# Building a Nanobody Interface on Thioredoxin

The target is a bacterial thioredoxin, a small protein whose active site, a Trp-Cys-X-X-Cys motif, carries out thiol-disulfide exchange.

Target sequence: MSVPHLTTADYEQKVGDYKKVDKWTFKGERPCLVDFYTTWCVYCKNLNPILDDLKKEFAGKVDFYKVDLDKEPKLEEAYNIRTVPTLLLCRADGSYKQMLGTVSKLELKKIIEKELL

The site centers on that motif. W40 and C41 lie in a loop, and Y43 follows in a helix. Around them are the loop residues T38, T83 and V84, and to one side is a charged area with the acids D70 and E76 and the base R82.

The binder is a nanobody, a single antibody domain that binds through three loops (CDR1 to CDR3), here with help from its framework. Its residues are numbered sequentially along the chain shown, not by an antibody scheme.

Starting binder sequence: QVQLQESGGGLVQAGGSLRLSCAASGSTFIDVPMGWYRQAPGKQRELVAVINEGAHLDADSVKGRFTISRDNAKNTVYLQMDSLRPEDTAVYYCNALIPDPPDHRYWGQGTQVTVSS

Backbone model:
């Protein structure tokens, strides 16, 4: 039901090799959205129900993941994460887009449809 | 222009106490979410304690021994570390989530804490 958390190892297996962000090779079967967050970030907490809803709405079309930066600092470093929440939009063609996660559900839905579908 | 400066580290005997300070400049830090992290040699950075709008949490690894507090008049956050153990030896970093824009993670330079047996 809720968006699953990825360890760094899970990320490498399901999303891509974080050590080669400039030569990105996407590992997923479908486009995905990864939420980089911390547990003590208010904006991150506000995003949680939005992502839970969108996971249901895009089931079978877009995979959703979360990464706790306090447990996975190598991913924070690899993507130079300076703000939380930060979303990584990984396209099936191997390209990706990084964006701020401080958006409404409606706006995020439009972005997912435009950038991932 | 936002800078965080930790101080108060040093060498202390097991069972002893230290008080770390994190002084902020370039912004006002009233009720800004702040946290303390540590990184021991060869290990991942780990969250130690956070303070967010009066609520605070500490990590299981330091449960009951460390207390985070805030003095808004001084733009300073403190980590009181009691009953120190050799495994608490690490570089301690403070971090703030500052809305500028948007929420940005600012890190201090770190202060060394060494606990001798």
């Amino acid at each position: 039901m809720s968006v699953p958390h990825l360890t760094t190892a899970d990320y490498e297996q399901k999303v891509g090799d974080y050590k080669k962000v400039d030569k990105w090779t996407f590992k997923g079967e479908r486009p995905c959205l990864v939420d980089f967050y911390t547990t003590w970030c208010v904006y991150c907490k506000n995003l949680n129900p939005i992502l839970d809803d969108l996971k249901k709405e895009f089931a079978g079309k877009v995979d959703f993941y979360k990464v706790d930066l306090d447990k996975e600092p190598k991913l924070e470093e690899a993507y130079n994460i300076r703000t939380v929440p930060t979303l990584l939009l990984c396209r099936a063609d191997g390209s990706y887009k990084q964006m701020l996660g401080t958006v409404s559900k409606l706006e995020l839905k439009k972005i997912i449809e435009k950038e991932l579908l | 222009q936002v800078q965080l400066q930790e101080s108060g580290g040093g060498l202390v005997q097991a069972g002893g106490s230290l008080r770390l300070s994190c002084a902020a400049s370039g912004s006002t830090f009233i009720d800004v979410p702040m946290g303390w992290y540590r990184q021991a040699p060869g290990k991942q950075r780990e969250l130690v304690a956070v303070i967010n709008e009066g609520a605070h949490l500490d990590a299981d690894s330091v449960k009951g021994r460390f207390t985070i507090s805030r003095d808004n008049a001084k733009n300073t956050v403190y980590l009181q570390m009691d009953s120190l153990r050799p495994e608490d030896t690490a570089v301690y970093y403070c971090n703030a989530l500052i809305p500028d824009p948007p929420d940005h993670r600012y890190w201090g330079q770190g202060t060394q804490v060494t606990v001798s047996s």

In the starting model, binder residues P33 (CDR1), V50 (CDR2) and L97 (CDR3) pack on target W40. Binder R105, late in CDR3, forms salt bridges with target D70 and E76, and framework R45 forms another with E76.

All structures are modelled, and all effects are calculated from how the interfaces score, not measured in a laboratory. Each candidate modifies the working design, and its edits are carried forward only if the prediction improves.

## Around W40: CDR1, CDR2 and the start of CDR3

The first candidate combines P33->V, V50->L, L97->Y and R105->H. Computed binding goes down, so the working design stays as it was. In that design, P33, V50 and L97 all touch target W40, while R105 pairs with D70 and E76. The model finds no trustworthy placement for the new side chains, so their contacts cannot be read. One possible factor is that histidine carries less positive charge than arginine opposite two acids, but four edits moved together and none can be singled out.

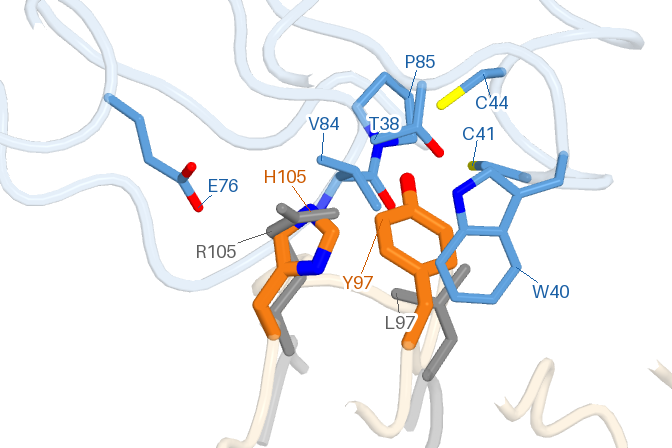
L97->Y and R105->H are laid onto the earlier design's pose near target W40, C41, E76 and V84, with old side chains gray, new ones orange and target residues blue. Dashes in these pictures mark polar contacts in a single prediction; a bond that most other predictions lack is treated as absent in the text.

The next candidate makes V50->G, L97->T and D103->N. It is predicted to be strongly harmful, and none of the three is kept. V50 and L97 supply greasy contact to target W40, with L97 also reaching C41 and V84; D103 sits against Y43. Glycine and threonine offer less nonpolar surface, which may contribute. Again the modelled pose is unreliable, and the three effects cannot be separated.

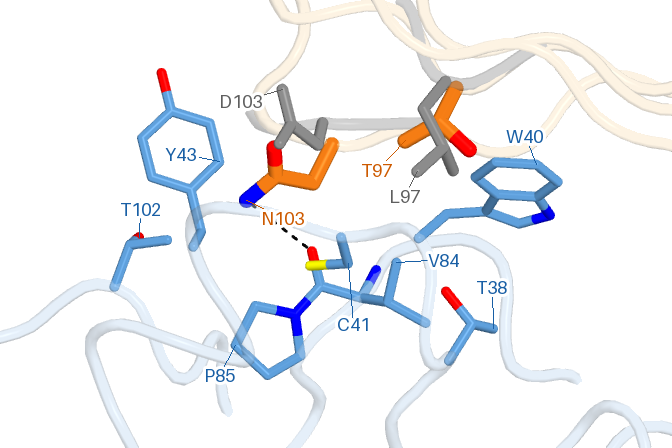
L97->T and D103->N are shown near target W40, C41, Y43 and V84.

A single edit follows: L97->V. Computed binding drops sharply, and L97 stays. This test isolates the position: leucine packs on target W40, C41 and V84, and valine is the same kind of side chain, only shorter. The likely reading is that valine fills this space less well, though without a dependable pose the lost contacts cannot be listed.

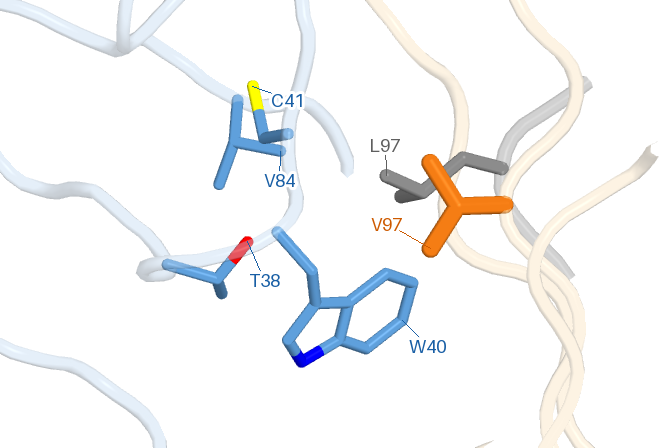
L97->V is shown beside target W40, C41 and V84.

In CDR1, another single edit, P33->D, is predicted to be harmless: computed binding is about the same, and P33 remains in the working design. Both proline and aspartate pack on target W40, and binder P102 gains a contact with V84. Keeping the W40 contact probably explains why so large a change in chemistry matters so little.

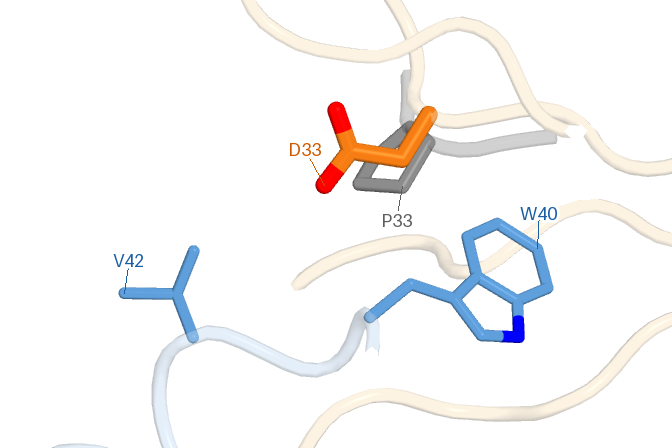
P33->D is shown beside target W40 and V42.

## CDR3 along Y43 and V84

At the far end of CDR3, the candidate is D103->F alone. Computed binding goes up, and F103 enters the working design. The aspartate packed only on target Y43; the phenylalanine packs on C41, V42 and Y43, and its backbone now hydrogen-bonds with the backbone of V84. Nearby, P102 trades T83 for Y43 and V84. A nonpolar side chain plausibly suits this surface better than a charged one.

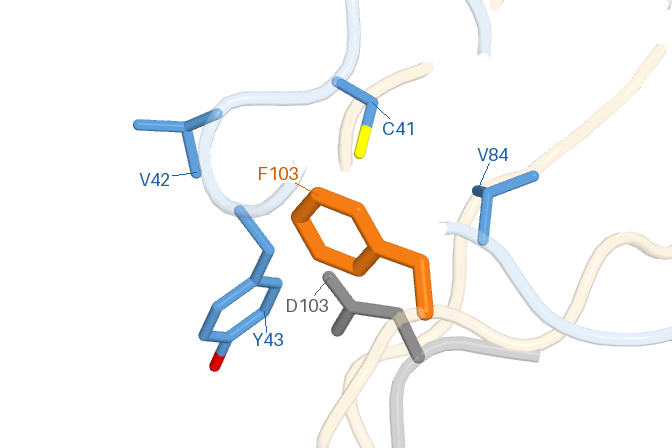
D103->F is shown among target C41, V42, Y43 and V84.

Four neighboring edits come next: P101->H, P102->G, F103->A and H104->R. Together they are expected to help, and all four are carried forward. The contacts do not explain why. A103 keeps the backbone bond with target V84 and the packing on Y43, but loses C41 and V42. G102 makes only slight contacts where P102 packed broadly, H101 still only grazes the target, and R104 lightly touches R82 and T83. R105 also loses its packing on V84. Smaller side chains may relieve crowding here, but that is a guess about the group, not credit for any one edit.

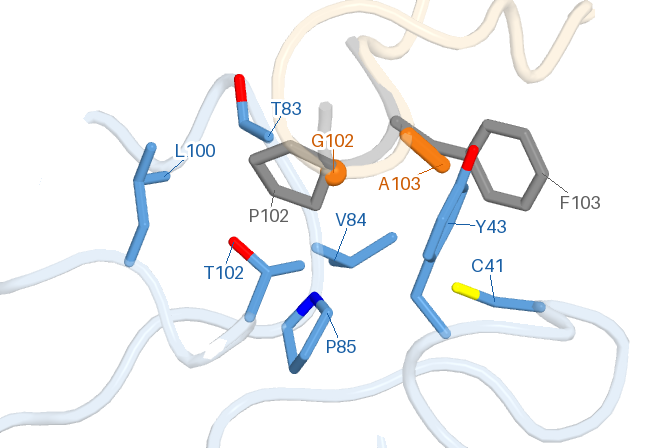
P102->G and F103->A are shown near target Y43, T83, V84 and L100.

The following candidate joins L97->E, I98->V and D100->G. Computed binding rises again, and all three edits are kept. L97 had packed on target W40 and C41; E97 instead packs on T38 and hydrogen-bonds to it. Position 98 has no steady target contact before or after. D100 only brushed T83, whereas G100 makes a hydrogen bond to Y43 through its own backbone.

The surroundings shift too. Binder N52 and A55 now pack on W40 and Q44 on K74, while Y37 loses its contacts with W40 and L47 its packing on D70. A polar partner for T38 may offset the lost greasy contact, but the three edits are not separated.

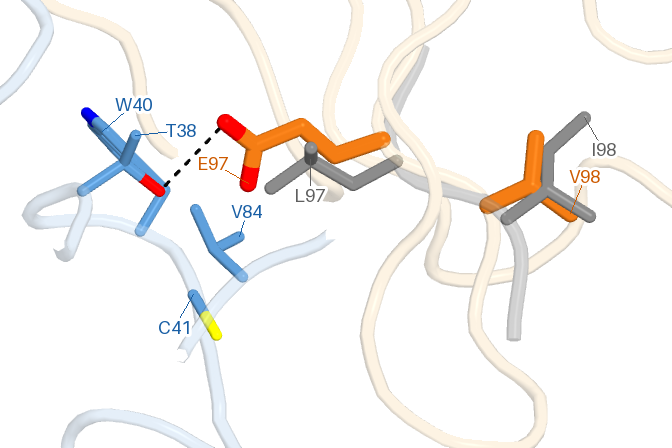
L97->E and I98->V are shown near target T38, W40, C41 and V84.

## R105 and the acidic pair

This candidate carries N52->D, G100->S and R105->G. It is predicted to be severely harmful, and the working design is unchanged. N52 packs on target W40, G100 bonds to Y43 through its backbone, and R105 holds salt bridges to D70 and E76. Glycine has no side chain with which to replace those charge pairs, a likely part of the loss. The new pose is too uncertain to show what the other two edits do.

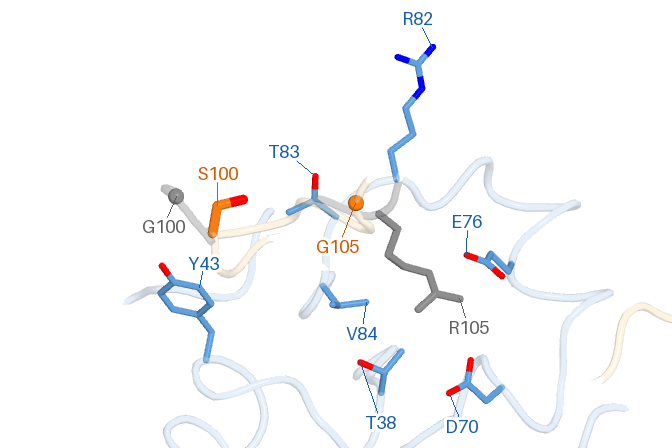
G100->S and R105->G are laid onto the earlier design's pose near target Y43, D70, E76 and R82.

## CDR2 and the middle of CDR3

L57->E, G100->L and A103->Y form the next candidate. Computed binding falls far, and all three are dropped. L57, in CDR2, packs on target W40; G100 and A103 both lie at Y43, and A103 also shares a backbone bond with V84. Two of these edits put much larger side chains where the working design has tiny ones, so crowding is a reasonable suspicion. No reliable pose confirms it.

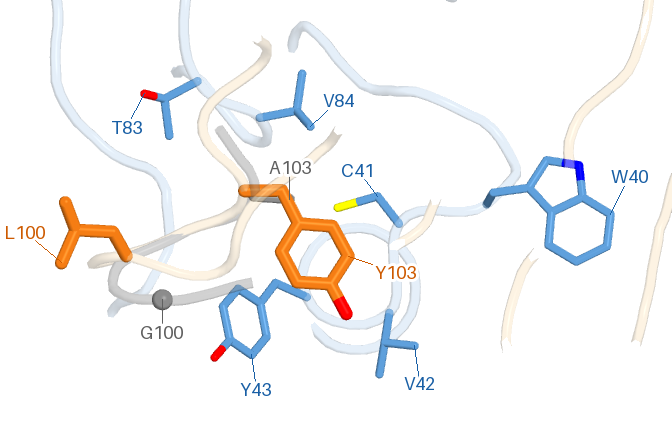
G100->L and A103->Y are shown near target W40, Y43, T83 and V84.

Three CDR2 edits, V50->T, A55->R and L57->I, then appear with G102->R in CDR3. The combination is expected to hurt badly, and the working design stands. V50, A55 and L57 all pack on target W40, while G102 only skims Y43, T83, V84, L100 and T102. Two long, charged arginines replace two very small residues, which may disturb a close fit. The model gives no clear placement, and the blame cannot be divided.

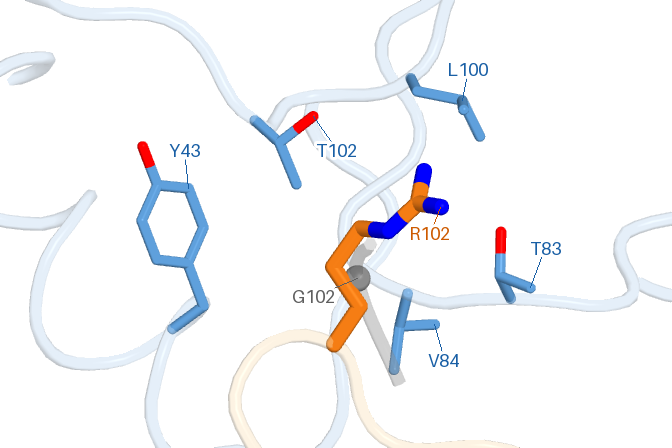
G102->R is shown near target Y43, T83, V84 and L100.

P99->A is tried by itself in CDR3. Computed binding goes down, and P99 is retained. Both residues pack on target Y43, so the contacts alone do not account for the loss. Proline is larger and more rigid than alanine, and may hold the loop in a better shape.

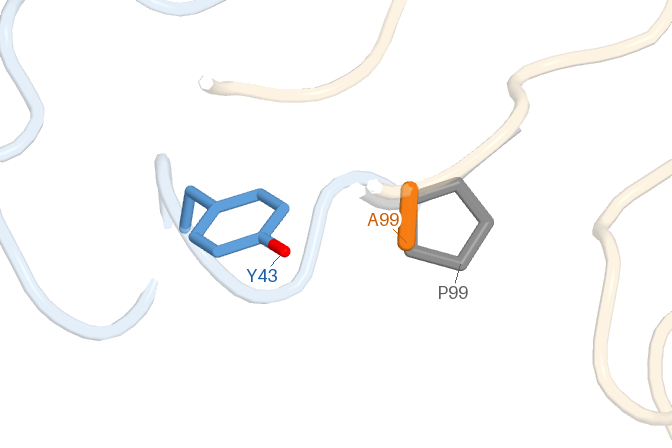
P99->A is shown against target Y43.

The next candidate contains E97->N, A103->H and R104->Y. It is predicted to be harmful, and E97, A103 and R104 remain. N97 loses the hydrogen bond to target T38 and packs on W40 instead. H103 keeps the backbone bond with V84 and adds packing on W40 and C41 to that on Y43. Y104 still packs on R82, now without a like charge beside it.

Elsewhere, L47 regains D70, but N52 and A55 lose W40 and Q44 loses K74. The broken link to T38 and the weaker CDR2 contact may outweigh the gains, though no single edit can be held responsible.

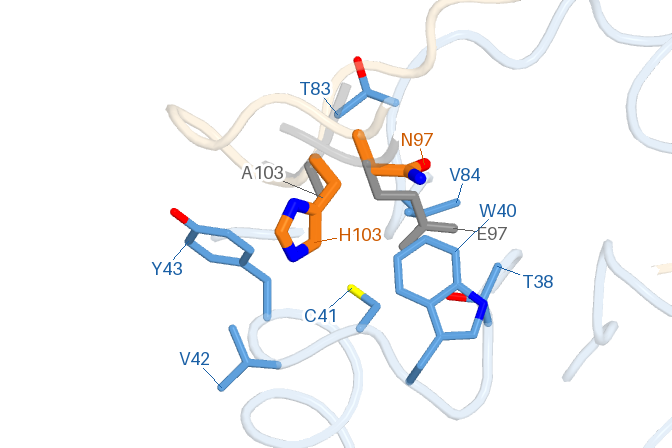
E97->N and A103->H are shown near target T38, W40, Y43 and V84.

Now A103->W stands alone. Computed binding falls steeply, and alanine stays. A103 packs on target Y43 and shares a backbone bond with V84. Tryptophan is far bulkier, and probably too large for this spot in the present loop, although no dependable pose shows where it goes.

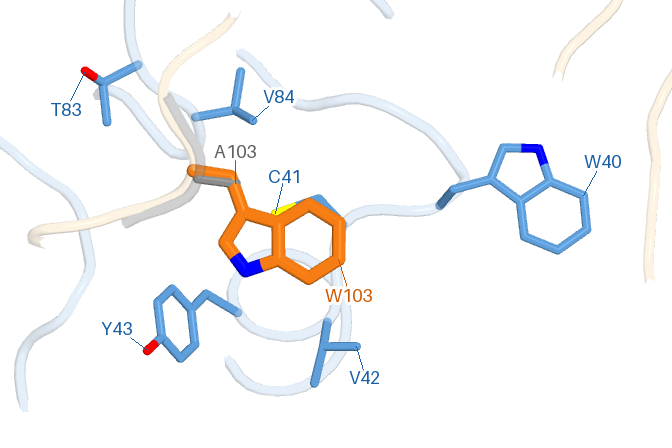
A103->W is shown near target W40, C41, Y43 and V84.

## Back to the acidic pair, then across to CDR2

R105->W is also a lone edit. It is expected to hurt greatly, so R105 is kept. The arginine bridges target D70 and E76, bonds with the backbone of R82 and packs on V84. Tryptophan is large but uncharged, so it cannot form those salt bridges, the simplest explanation for the loss.

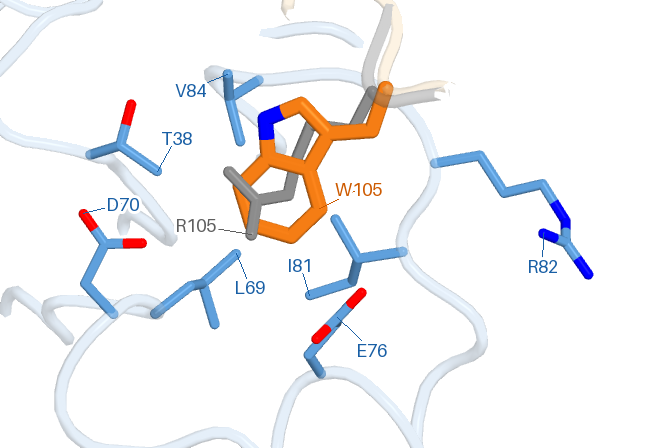
R105->W is shown near target D70, E76, R82 and V84.

L57->Y, G100->S and R105->F come as a set. Computed binding again falls far, and none is adopted. This time the contacts can be read. F105 packs on target T38, L69, E76, I81, R82 and V84 and keeps the backbone bond with R82, but both salt bridges are gone. Y57 and S100 only graze W40 and Y43, while L47 gains D70. Wide packing evidently does not rescue the set, which fits a need for positive charge at 105, though the weakened contacts at 57 and 100 may matter too.

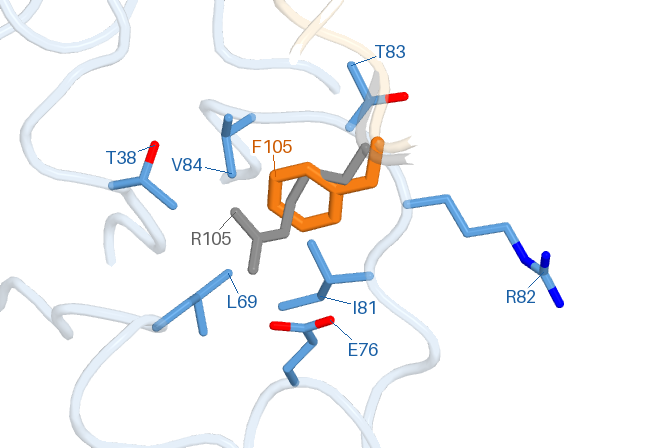
R105->F is shown among target T38, L69, E76, I81, R82 and V84.

The next candidate brings A55->I, H101->F and A103->W. It is predicted to be very harmful, and the working design does not change. A55 packs on target W40, H101 barely meets T83 and L100, and A103 sits on Y43. All three side chains grow, and A103->W was strongly harmful by itself, so it may account for much of this result. With no firm pose, the other two remain unjudged.

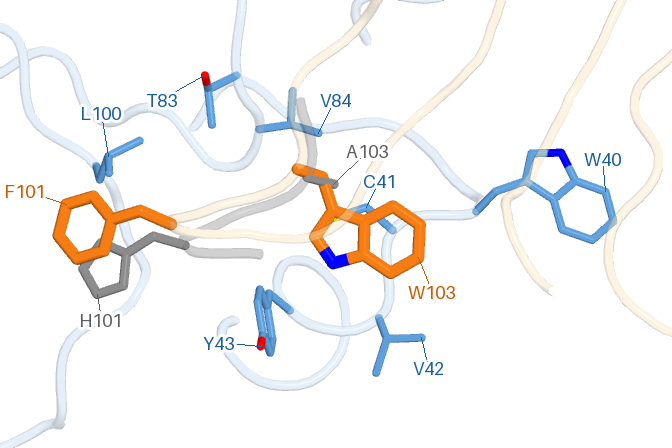
H101->F and A103->W are shown near target W40, Y43, V84 and L100.

## The overall best design

The overall best is the working design that took in L97->E, I98->V and D100->G, on top of the edits at 101 to 104. Its computed binding is far better than the starting design's, and its interface is modelled with moderate confidence.

Best binder sequence: QVQLQESGGGLVQAGGSLRLSCAASGSTFIDVPMGWYRQAPGKQRELVAVINEGAHLDADSVKGRFTISRDNAKNTVYLQMDSLRPEDTAVYYCNAEVPGHGARRYWGQGTQVTVSS

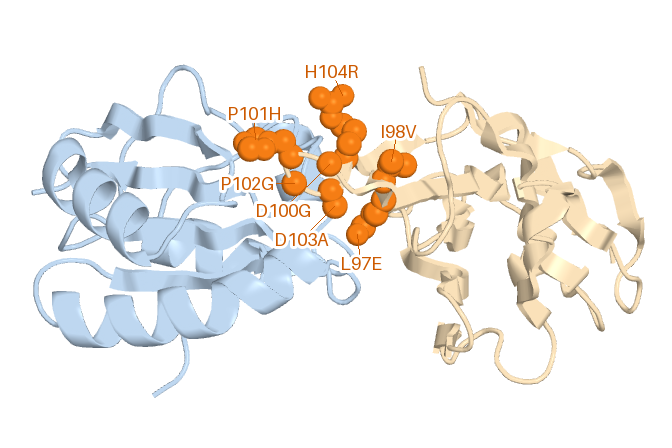
The whole complex shows the target in pale blue and the binder in pale orange, with side chains that differ from the start as orange spheres.

## What this target wants from a binder

The predictions most clearly favor arginine at binder position 105, facing target D70 and E76. Tryptophan alone is strongly harmful there, and histidine, glycine and phenylalanine appear only in candidates that lose. Avoid giving up that positive charge, even for more packing. Framework R45 and Y37 also contact this acidic area, but were never varied.

W40 favors a cover of modest, mostly nonpolar side chains: V50, A55 and L57, with N52 beside them. Every candidate that changes these residues does worse, but always alongside other edits, so this lesson is tentative. Position 33 is more forgiving, since aspartate does as well as proline.

At 97, the chemistry depends on the setting. Leucine beats valine in the starting loop, while glutamate, reaching T38, belongs to a group that improves the later one. Asparagine loses that link in a candidate that does worse.

Near Y43, the predictions favor proline at 99 and a small residue at 103 in the final loop. Phenylalanine at 103 improved on aspartate earlier, but tryptophan is now strongly disfavored. Glycine at 100 offers a backbone bond to Y43, though its own share of the gain is unknown. The same holds for H101, G102 and R104, which arrived together; R104 even sits near the like-charged R82, so it is a result to keep, not a rule to copy.